The target is a flavin reductase from Micromonospora.

Target sequence: MPDLAPAGEPVTACGGRLGRPHLPMRPLWRCRACGAEWPCQPARLSLLVEYRDDRVALLVYLATLMNEAGDQLAQLTAQPRVDLTDRFLTWARPR

Starting antibody Fv, with heavy and light chains each numbered sequentially: VH: QVQLVQSGAEVKKPGSSVKVSCKASGGSFSSSNIHWVRQAPGQGLEWIGRILVYNDVTNYNQKFKGRATITADKSTSTAYMELSSLRSEDTAVYYCARFEAGPIVPTFYWGQGTLVTVSS VL: QIQLTQSPSSLSASVGDRVTITCSASSSEYATYWYQQKPGKAPKAWIYYDGKRASGVPSRFSGSGSGTDYTLTISSLQPEDFATYYCQQQATPTFTFGGGTKVEIK

In silico complex, binder last:
């Protein structure tokens, strides 16, 4: 037996969220893997690595996602859109 | 705590209209996302539409476009759903539900349901 | 438009049985929830998008999912578990339910 399976860890299909990529879950825009607001820190780092040679492409991609998230979150909270620039863009801008 | 209290049961003839009310208490009504869902006897849940109270934006299931009208009155904290040109297949329990986006887990608060019976 | 296909539409089971209900979604991008409904009552949130149980839901209930396929499992069915279960996805502005699975006494 992997007598070593940690107690209390989900095993099986119920644990399908563990170890998954840090991708957004709509319309809440929370990370599928860690549950934090997306982009979570691991997602930010992964994106910076992936786009290390094309920061403009990253900013265009994130701006597209920011607009989608702004619309969806405003509808969920039944409130006007909030500024999501710091959440989606500021950390990705060149120094 | 959010509570939703709906108007009482109604018996209607084919071709008429019904207007079901949903009075909210607790929470801010002006920031409410109010949905309407129905359930015919022995059938599943069917989404009718929703309203964002703060700007009165509505969206409808295509099936009900032209017959359903969802409104809200901020002064009485009450949402309404009106269904016109009633048919026997519109006999159902009609629910209002408020979506609450929690900081971690989103929740719906459901009204108790309103039975609408359409019969000649 | 989101489509949710729930299977089976009904099942008969005995107390103590393991029950599995499935929900297949047309989109993997949206949060999926489970609801329990008993006759004459409004639906109750049962399993949230991350697999967590709603307050008061017994630990015998578990939810899982991968891509477009989601399951609700009852490890040992109890008398109070006989109800109809719905999966649901919320795409703004729409709110889509599966067709429901009625769990009945065998």
């Amino acid at each position: 037996m992997p007598d070593l399976a940690p107690a209390g860890e989900p095993v099986t299909a119920c644990g399908g969220r563990l170890g998954r990529p840090h991708l957004p879950m709509r319309p809440l825009w929370r990370c599928r893997a860690c549950g934090a607001e997306w982009p979570c820190q691991p997602a930010r780092l992964s994106l910076l690595v992936e786009y290390r040679d094309d920061r403009v492409a990253l900013l265009v991609y994130l701006a597209t996602l920011m607009n989608e998230a702004g619309d969806q979150l405003a509808q969920l909270t039944a409130q006007p859109r909030v500024d999501l620039t710091d959440r989606f863009l500021t950390w990705a801008r060149p120094r | 705590q959010v509570q939703l209290v709906q108007s009482g049961a109604e018996v209607k003839k084919p071709g008429s209209s019904v207007k079901v009310s949903c009075k909210a208490s607790g929470g801010s009504f002006s920031s409410s996302n109010i949905h309407w869902v129905r359930q015919a006897p022995g059938q599943g849940l069917e989404w009718i539409g929703r309203i964002l109270v703060y700007n009165d934006v509505t969206n409808y299931n295509q099936k009900f476009k032209g017959r359903a009208t969802i409104t809200a009155d901020k002064s009485t904290s009450t949402a309404y759903m009106e269904l016109s040109s009633l048919r026997s297949e519109d006999t159902a329990v009609y629910y209002c539900a408020r979506f609450e986006a929690g900081p971690i887990v989103p929740t719906f608060y459901w009204g108790q349901g309103t039975l609408v019976t359409v019969s000649s | 438009q989101i489509q949710l296909t729930q299977s089976p539409s009904s099942l008969s089971a005995s107390v103590g049985d393991r029950v599995t209900i499935t929900c297949s979604a047309s989109s993997s991008e949206y949060a999926t929830y489970w609801y329990q409904q008993k006759p004459g009552k409004a639906p109750k949130a049962w399993i949230y998008y991350d697999g967590k149980r709603a307050s008061g839901v017994p630990s015998r209930f578990s939810g899982s999912g991968s891509g477009t396929d989601y399951t609700l499992t009852i490890s040992s069915l109890q008398p109070e578990d006989f109800a109809t279960y719905y999966c649901q996805q919320q795409a703004t502005p729409t709110f889509t339910f599966g067709g429901g699975t009625k769990v009945e006494i065998k």

Every binding effect described here, like every structure, is predicted by computation rather than measured.

Step 1 combines heavy Asn33Phe in CDR-H1 with heavy Ala101Ser in CDR-H3, and predicted affinity decreases. In the parent, meaning the best design so far, Asn33 hydrogen-bonds to the backbone of target Gln75, while Ala101 rests against target Leu76. Phenylalanine cannot make that side-chain bond, and serine brings a hydroxyl to a hydrophobic contact. Either could hurt, but the variant cannot be placed reliably on the target, so its own contacts are unknown. Both mutations are dropped.

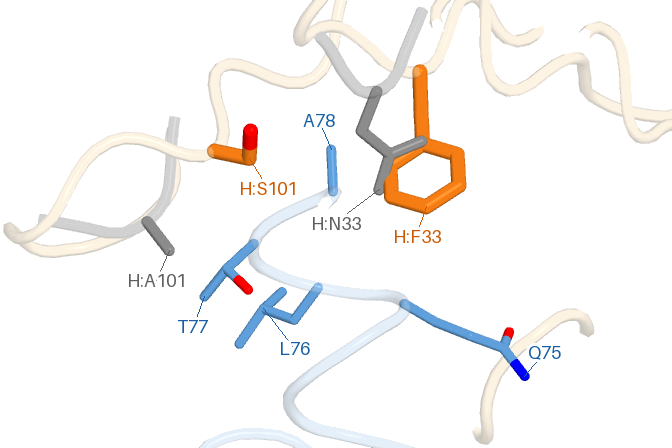
Heavy Asn33Phe and Ala101Ser, with old side chains in gray, new ones in orange, and target Gln75, Leu76, Thr77 and Ala78 in blue. Throughout, dashed lines are the polar contacts of just the one model drawn; the text follows the consensus of the predictions, so the two can differ.

Step 2, heavy Pro103Ala in CDR-H3 with light Glu29Val in CDR-L1, ranks worse than the parent. Both original residues bond through their backbones, Pro103 to target Arg30 and Glu29 to the backbone of target Arg26. New side chains could in principle preserve such bonds, but removing a rigid proline or adding a branched valine may change the loop shapes that support them. With no dependable model of this complex, that remains a guess.

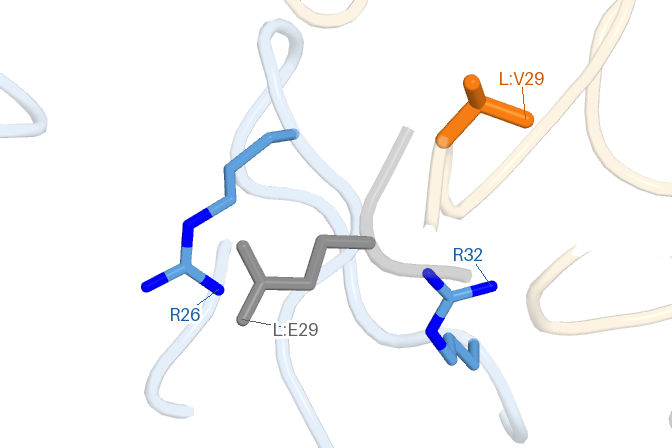
Light Glu29Val, laid onto the parent's pose, beside target Arg26 and Arg32.

In step 3, light Glu29Val comes with light Pro93Thr in CDR-L3, and predicted binding is weaker. Pro93 only grazes target Gln75, so any role it has probably lies in shaping its loop. Valine at position 29 also removes a negative charge near target Arg26 and Arg32. The variant's placement is uncertain, and the parent stays.

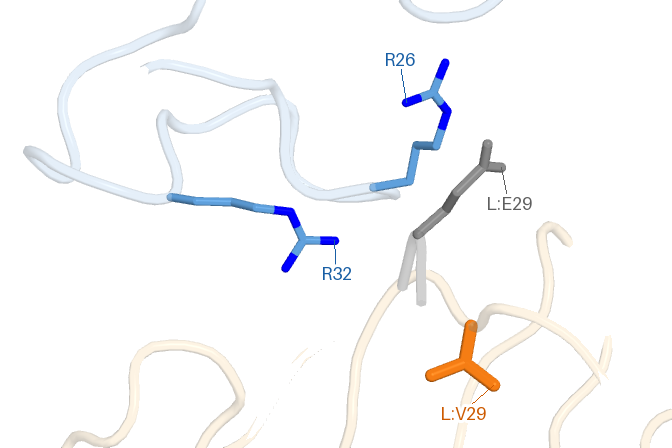
Target Arg26 and Arg32 with light Glu29Val, superimposed on the parent's pose.

Step 4 makes heavy Leu52Met in CDR-H2 and light Tyr30Lys in CDR-L1, and the design ranks worse. In the parent, Leu52 sits against target Gln75 and Ala78, and Tyr30 lies against target Arg26. Methionine is more flexible than leucine, while lysine replaces an aromatic ring with a positive charge beside an arginine. Both are plausible costs, although no reliable structure shows where the new side chains go.

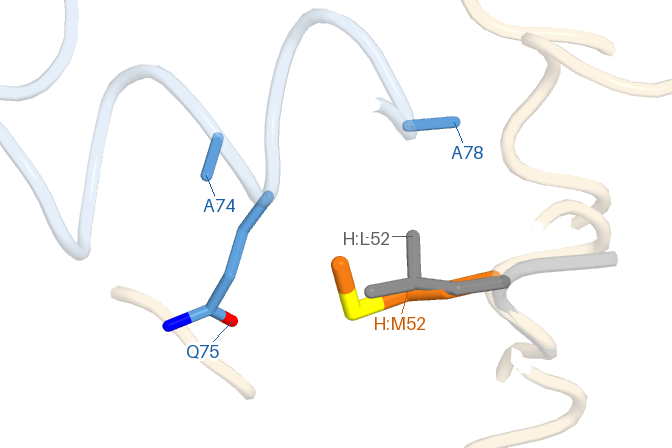
Heavy Leu52Met, laid onto the parent's pose, near target Ala74, Gln75 and Ala78.

With light Glu29Val and light Gln90Met in step 5, predicted affinity decreases. Gln90, in CDR-L3, makes only glancing contact with target Pro27 and Leu76, and the variant's pose is too uncertain to tell whether methionine reaches further. Glu29Val has now accompanied different partners in designs that rank worse, which makes it a suspect without isolating its effect.

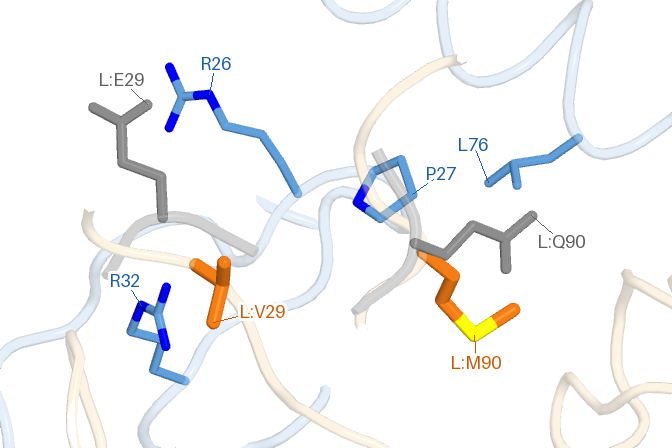
Light Gln90Met and Glu29Val, overlaid on the parent's pose, with target Arg26, Pro27, Arg32 and Leu76.

Step 6 pairs heavy Pro103Ser with light Glu29Val and gives weaker predicted binding. The backbone bonds to target Arg30 and Arg26 are again at stake, and again no trustworthy pose shows their fate. Serine, like alanine, lacks proline's constraint on the loop, but the valine alone could account for the result. The starting design remains the parent.

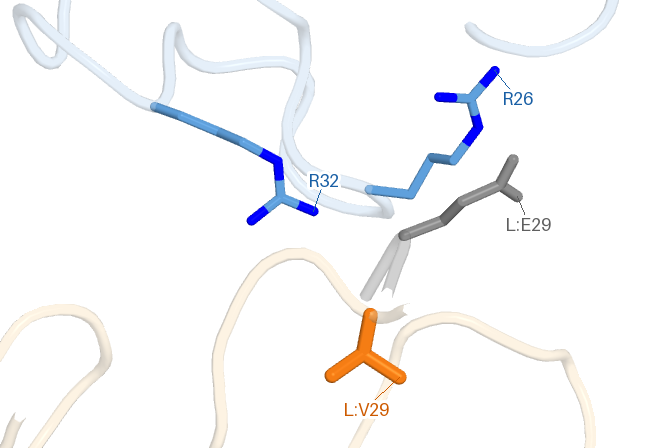
Light Glu29Val near target Arg26 and Arg32, with the variant placed on the parent's pose.

Step 7 introduces heavy Ala101Leu and light Asp50Leu, and predicted affinity increases. Where Ala101 touched target Leu76, the longer leucine reaches both Leu76 and Thr77. In CDR-L2, Asp50 had no consistent contact, whereas Leu50 settles against target Met25 and Arg32. Neighboring light Tyr49 also gains contact with target Arg30.

Losing an acid near an arginine may look costly, but arginine has a hydrocarbon stem that can accept nonpolar packing. Burying more surface probably explains the gain, though it cannot be assigned to either leucine alone. Both are carried forward.

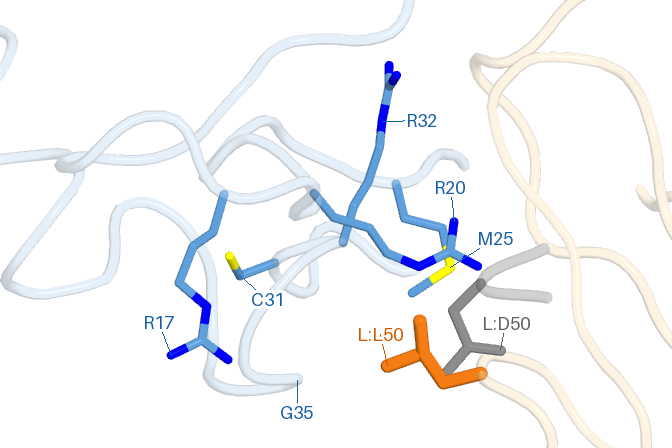
Light Asp50Leu among target Arg17, Arg20, Met25, Cys31, Arg32 and Gly35.

In step 8, heavy Ser31Arg in CDR-H1 joins heavy Pro106Ala in CDR-H3, and the design ranks better. Arg31 merely brushes target Thr77, Ala78 and Gln79, as serine did, so its contacts explain little. Pro106 has only marginal contact with target Leu28 in the parent, but Ala106 fits against it, and the backbone of heavy Gly102 gains a hydrogen bond to target Arg30. Removing this proline may let the loop settle more closely onto the target. Both mutations enter the parent.

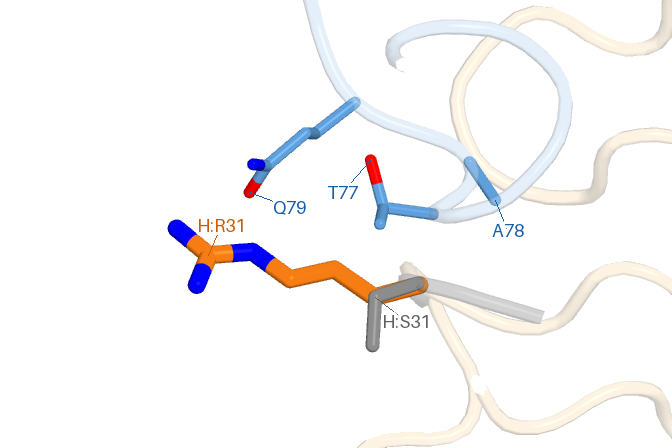
Heavy Ser31Arg beside target Thr77, Ala78 and Gln79.

Step 9 makes heavy Arg31Asn and light Gln90Leu, and predicted binding is stronger. The short amide of Asn31 hydrogen-bonds to the backbone of target Ala78, replacing arginine's loose association with that stretch. Gln90 skimmed target Arg26, Pro27 and Leu76, while Leu90 presses against the nonpolar ring of Pro27. Each mutation turns a marginal contact into a defined one, so either or both may contribute. The new parent keeps the pair.

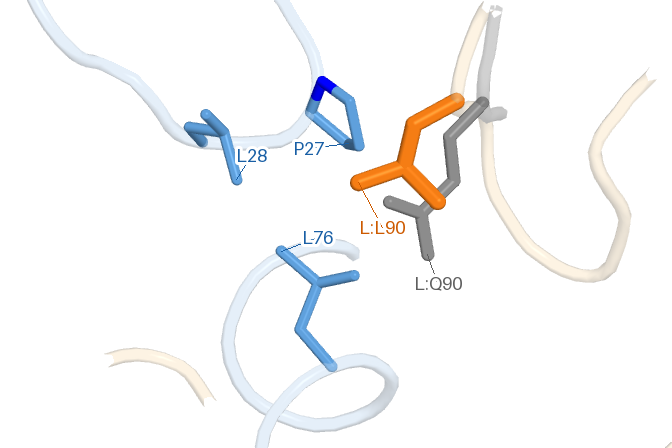
Light Gln90Leu with target Pro27, Leu28 and Leu76.

Heavy Tyr54Ser and heavy Val105Gln make up step 10, where predicted affinity decreases sharply. Tyr54, in CDR-H2, covers target Ala78, Gln79 and Pro80 and hydrogen-bonds to the Gln79 backbone. Serine finds a bond to the Ala78 backbone but loses the packing. In CDR-H3, Val105 lightly touched target Arg30, and glutamine has no steady partner.

The binder also shifts on the target, and heavy Asn31 loses its own bond to Ala78. The likeliest reading is that a small polar residue cannot stand in for the broad ring, though Gln105 may share the blame. Neither mutation is kept.

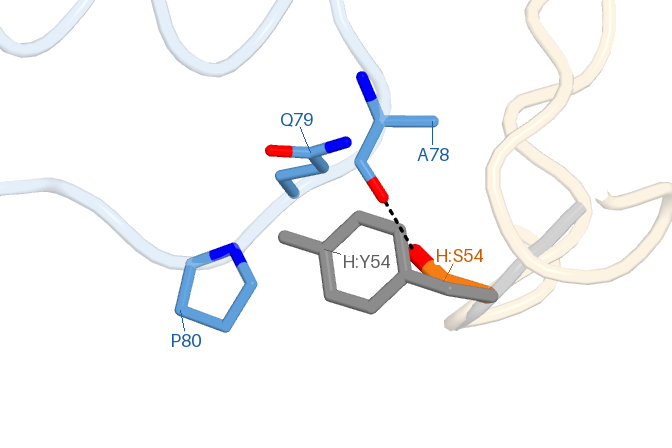
Heavy Tyr54Ser next to target Ala78, Gln79 and Pro80.

Step 11, heavy Phe99Ile in CDR-H3 with light Ala31Ile in CDR-L1, ranks far worse. Phe99 spans target Leu28 and Leu76, whereas Ile99 scarcely reaches Leu76. Light Ile31 keeps alanine's contacts with target Met25 and Leu28 and its backbone bond to Arg26, and adds packing against Arg26.

The surroundings rearrange as well. Contact with target Leu28 passes from heavy Ala106 to Leu101, and the backbone bond to target Arg30 passes from heavy Gly102 to Pro103. Light Tyr49 loses its hydrogen bond to Arg30, while light Ser28 gains a backbone bond to target Arg32. The new contacts apparently cannot offset the missing ring, crowding by Ile31, or both.

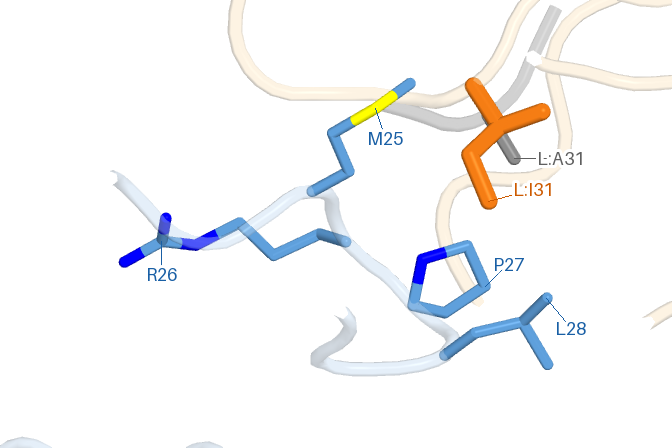
Light Ala31Ile with target Met25, Arg26, Pro27 and Leu28, the parent laid onto the variant's pose.

In step 12, heavy Asn31Asp and heavy Pro103Ala give much weaker predicted binding. Asp31 loses the bond to the target Ala78 backbone and only grazes that region. Aspartate resembles asparagine in shape but lacks its hydrogen-bond donor, which may be the cause. Ala103 touches target Arg30 as faintly as proline did, yet heavy Ile104 gains a backbone bond to Arg30 and light Leu50 loses contact with target Met25. The cost may therefore be spread across the interface. The parent is unchanged.

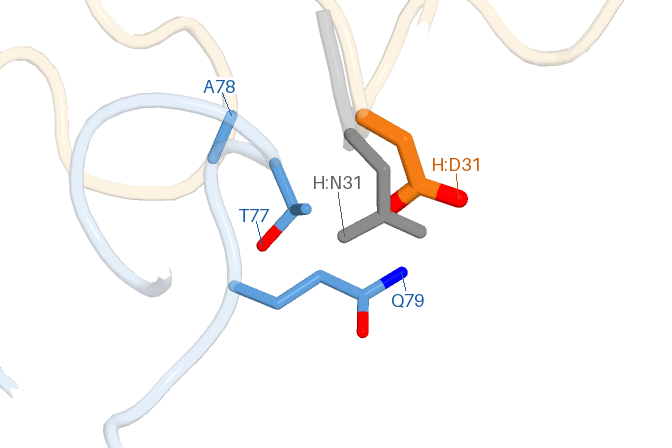
Heavy Asn31Asp alongside target Thr77, Ala78 and Gln79.

Step 13 combines heavy Phe99Met with light Glu29Arg, and predicted affinity decreases greatly. In the current parent, Glu29 supplements its backbone bond with a salt bridge to target Arg26 and lies against both Arg26 and Arg32. Arginine here would be expected to repel them. Methionine, meanwhile, lacks the flat ring that Phe99 sets against target Leu28 and Leu76. These are inferences from the parent, since the variant has no reliable pose.

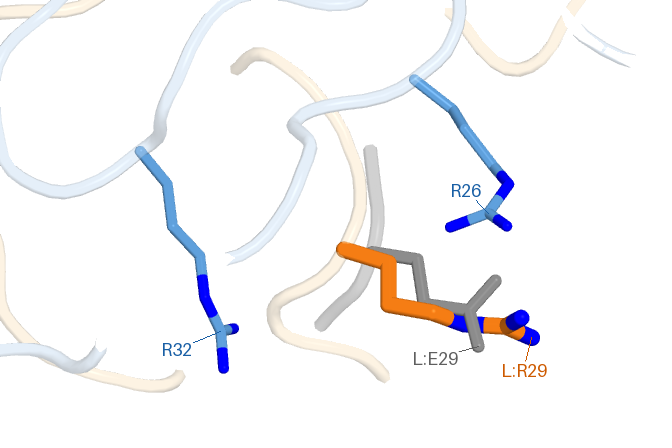
Light Glu29Arg with target Arg26 and Arg32.

With heavy Gly102Thr and light Glu29Val in step 14, the design ranks far worse. Gly102, in CDR-H3, bonds through its backbone to target Arg30, perhaps using a conformation that threonine adopts poorly. Valine cannot retain the salt bridge from light position 29 to target Arg26. The modelled complex is too uncertain to separate these explanations, and both mutations are discarded.

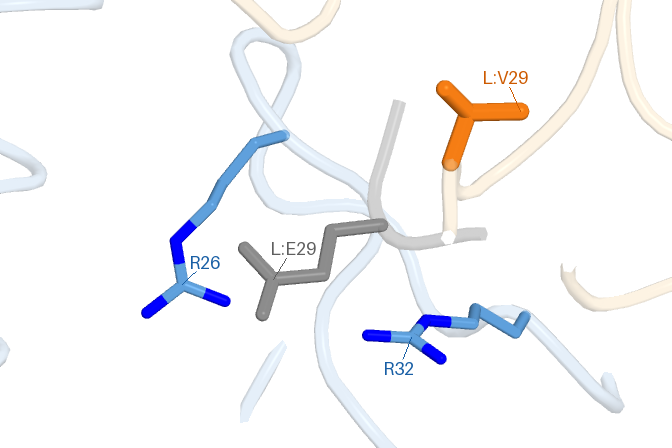
Light Glu29Val, set onto the parent's pose, next to target Arg26 and Arg32.

Step 15 makes heavy Asn31Arg and heavy Leu52Tyr, and predicted binding is much weaker. Arg31 gives up the bond to the target Ala78 backbone and only brushes Thr77 and Ala78. Tyr52 retains leucine's packing against target Gln75 and Ala78 and adds a bond to the Gln75 backbone. However, heavy Arg50 loses its hydrogen bond to Gln75, and heavy Tyr54 loses its bond to the target Gln79 backbone, suggesting that the larger ring disturbs its neighbors. Arg31 was part of an improved design in step 8, but there it replaced a serine with no such bond to lose.

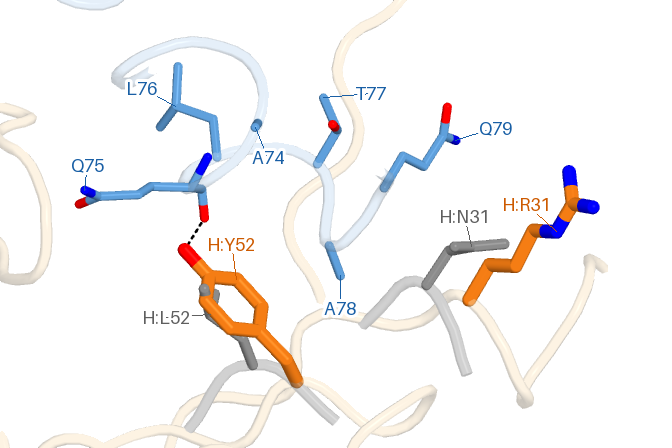
Heavy Leu52Tyr and Asn31Arg along target residues Ala74 through Gln79.

The best design overall comes from step 9 and ranks far better than the start. It carries heavy Ser31Asn, Ala101Leu and Pro106Ala, together with light Asp50Leu and Gln90Leu, and its interface is predicted with confidence.

Final sequence: VH: QVQLVQSGAEVKKPGSSVKVSCKASGGSFSNSNIHWVRQAPGQGLEWIGRILVYNDVTNYNQKFKGRATITADKSTSTAYMELSSLRSEDTAVYYCARFELGPIVATFYWGQGTLVTVSS VL: QIQLTQSPSSLSASVGDRVTITCSASSSEYATYWYQQKPGKAPKAWIYYLGKRASGVPSRFSGSGSGTDYTLTISSLQPEDFATYYCQQLATPTFTFGGGTKVEIK

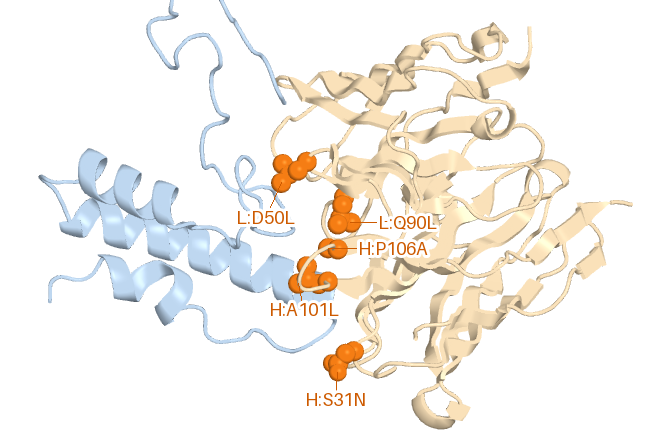
The whole final complex, with the target in pale blue, the binder in pale orange, and side chains that differ from the start as orange spheres.

The predictions favor a binder that holds two stretches of this target together. Along target Gln75 to Pro80, they favor short amides at heavy 31 and 33 to bond with the backbone, heavy Arg50 to bond with Gln75, leucine at heavy 52 and 101, and a tyrosine ring at heavy 54. Heavy Phe99 and light Thr92 link this stretch to the other, target Met25 to Arg32. There, the preferred design has an acid at light 29, tyrosines at light 30 and 49, leucines at light 50 and 90, and small residues at light 31, heavy 102 and heavy 106.

Because the mutations come in pairs, each individual preference is an inference. Taken together, the predictions argue against removing the interface's aromatic rings, neutralizing or reversing the charge at light 29, replacing heavy Pro103 or the bonding asparagines, and adding bulk where a residue already fits. They favor keeping established contacts while adding nonpolar packing or a well-placed hydrogen bond where the binder only just reaches the target.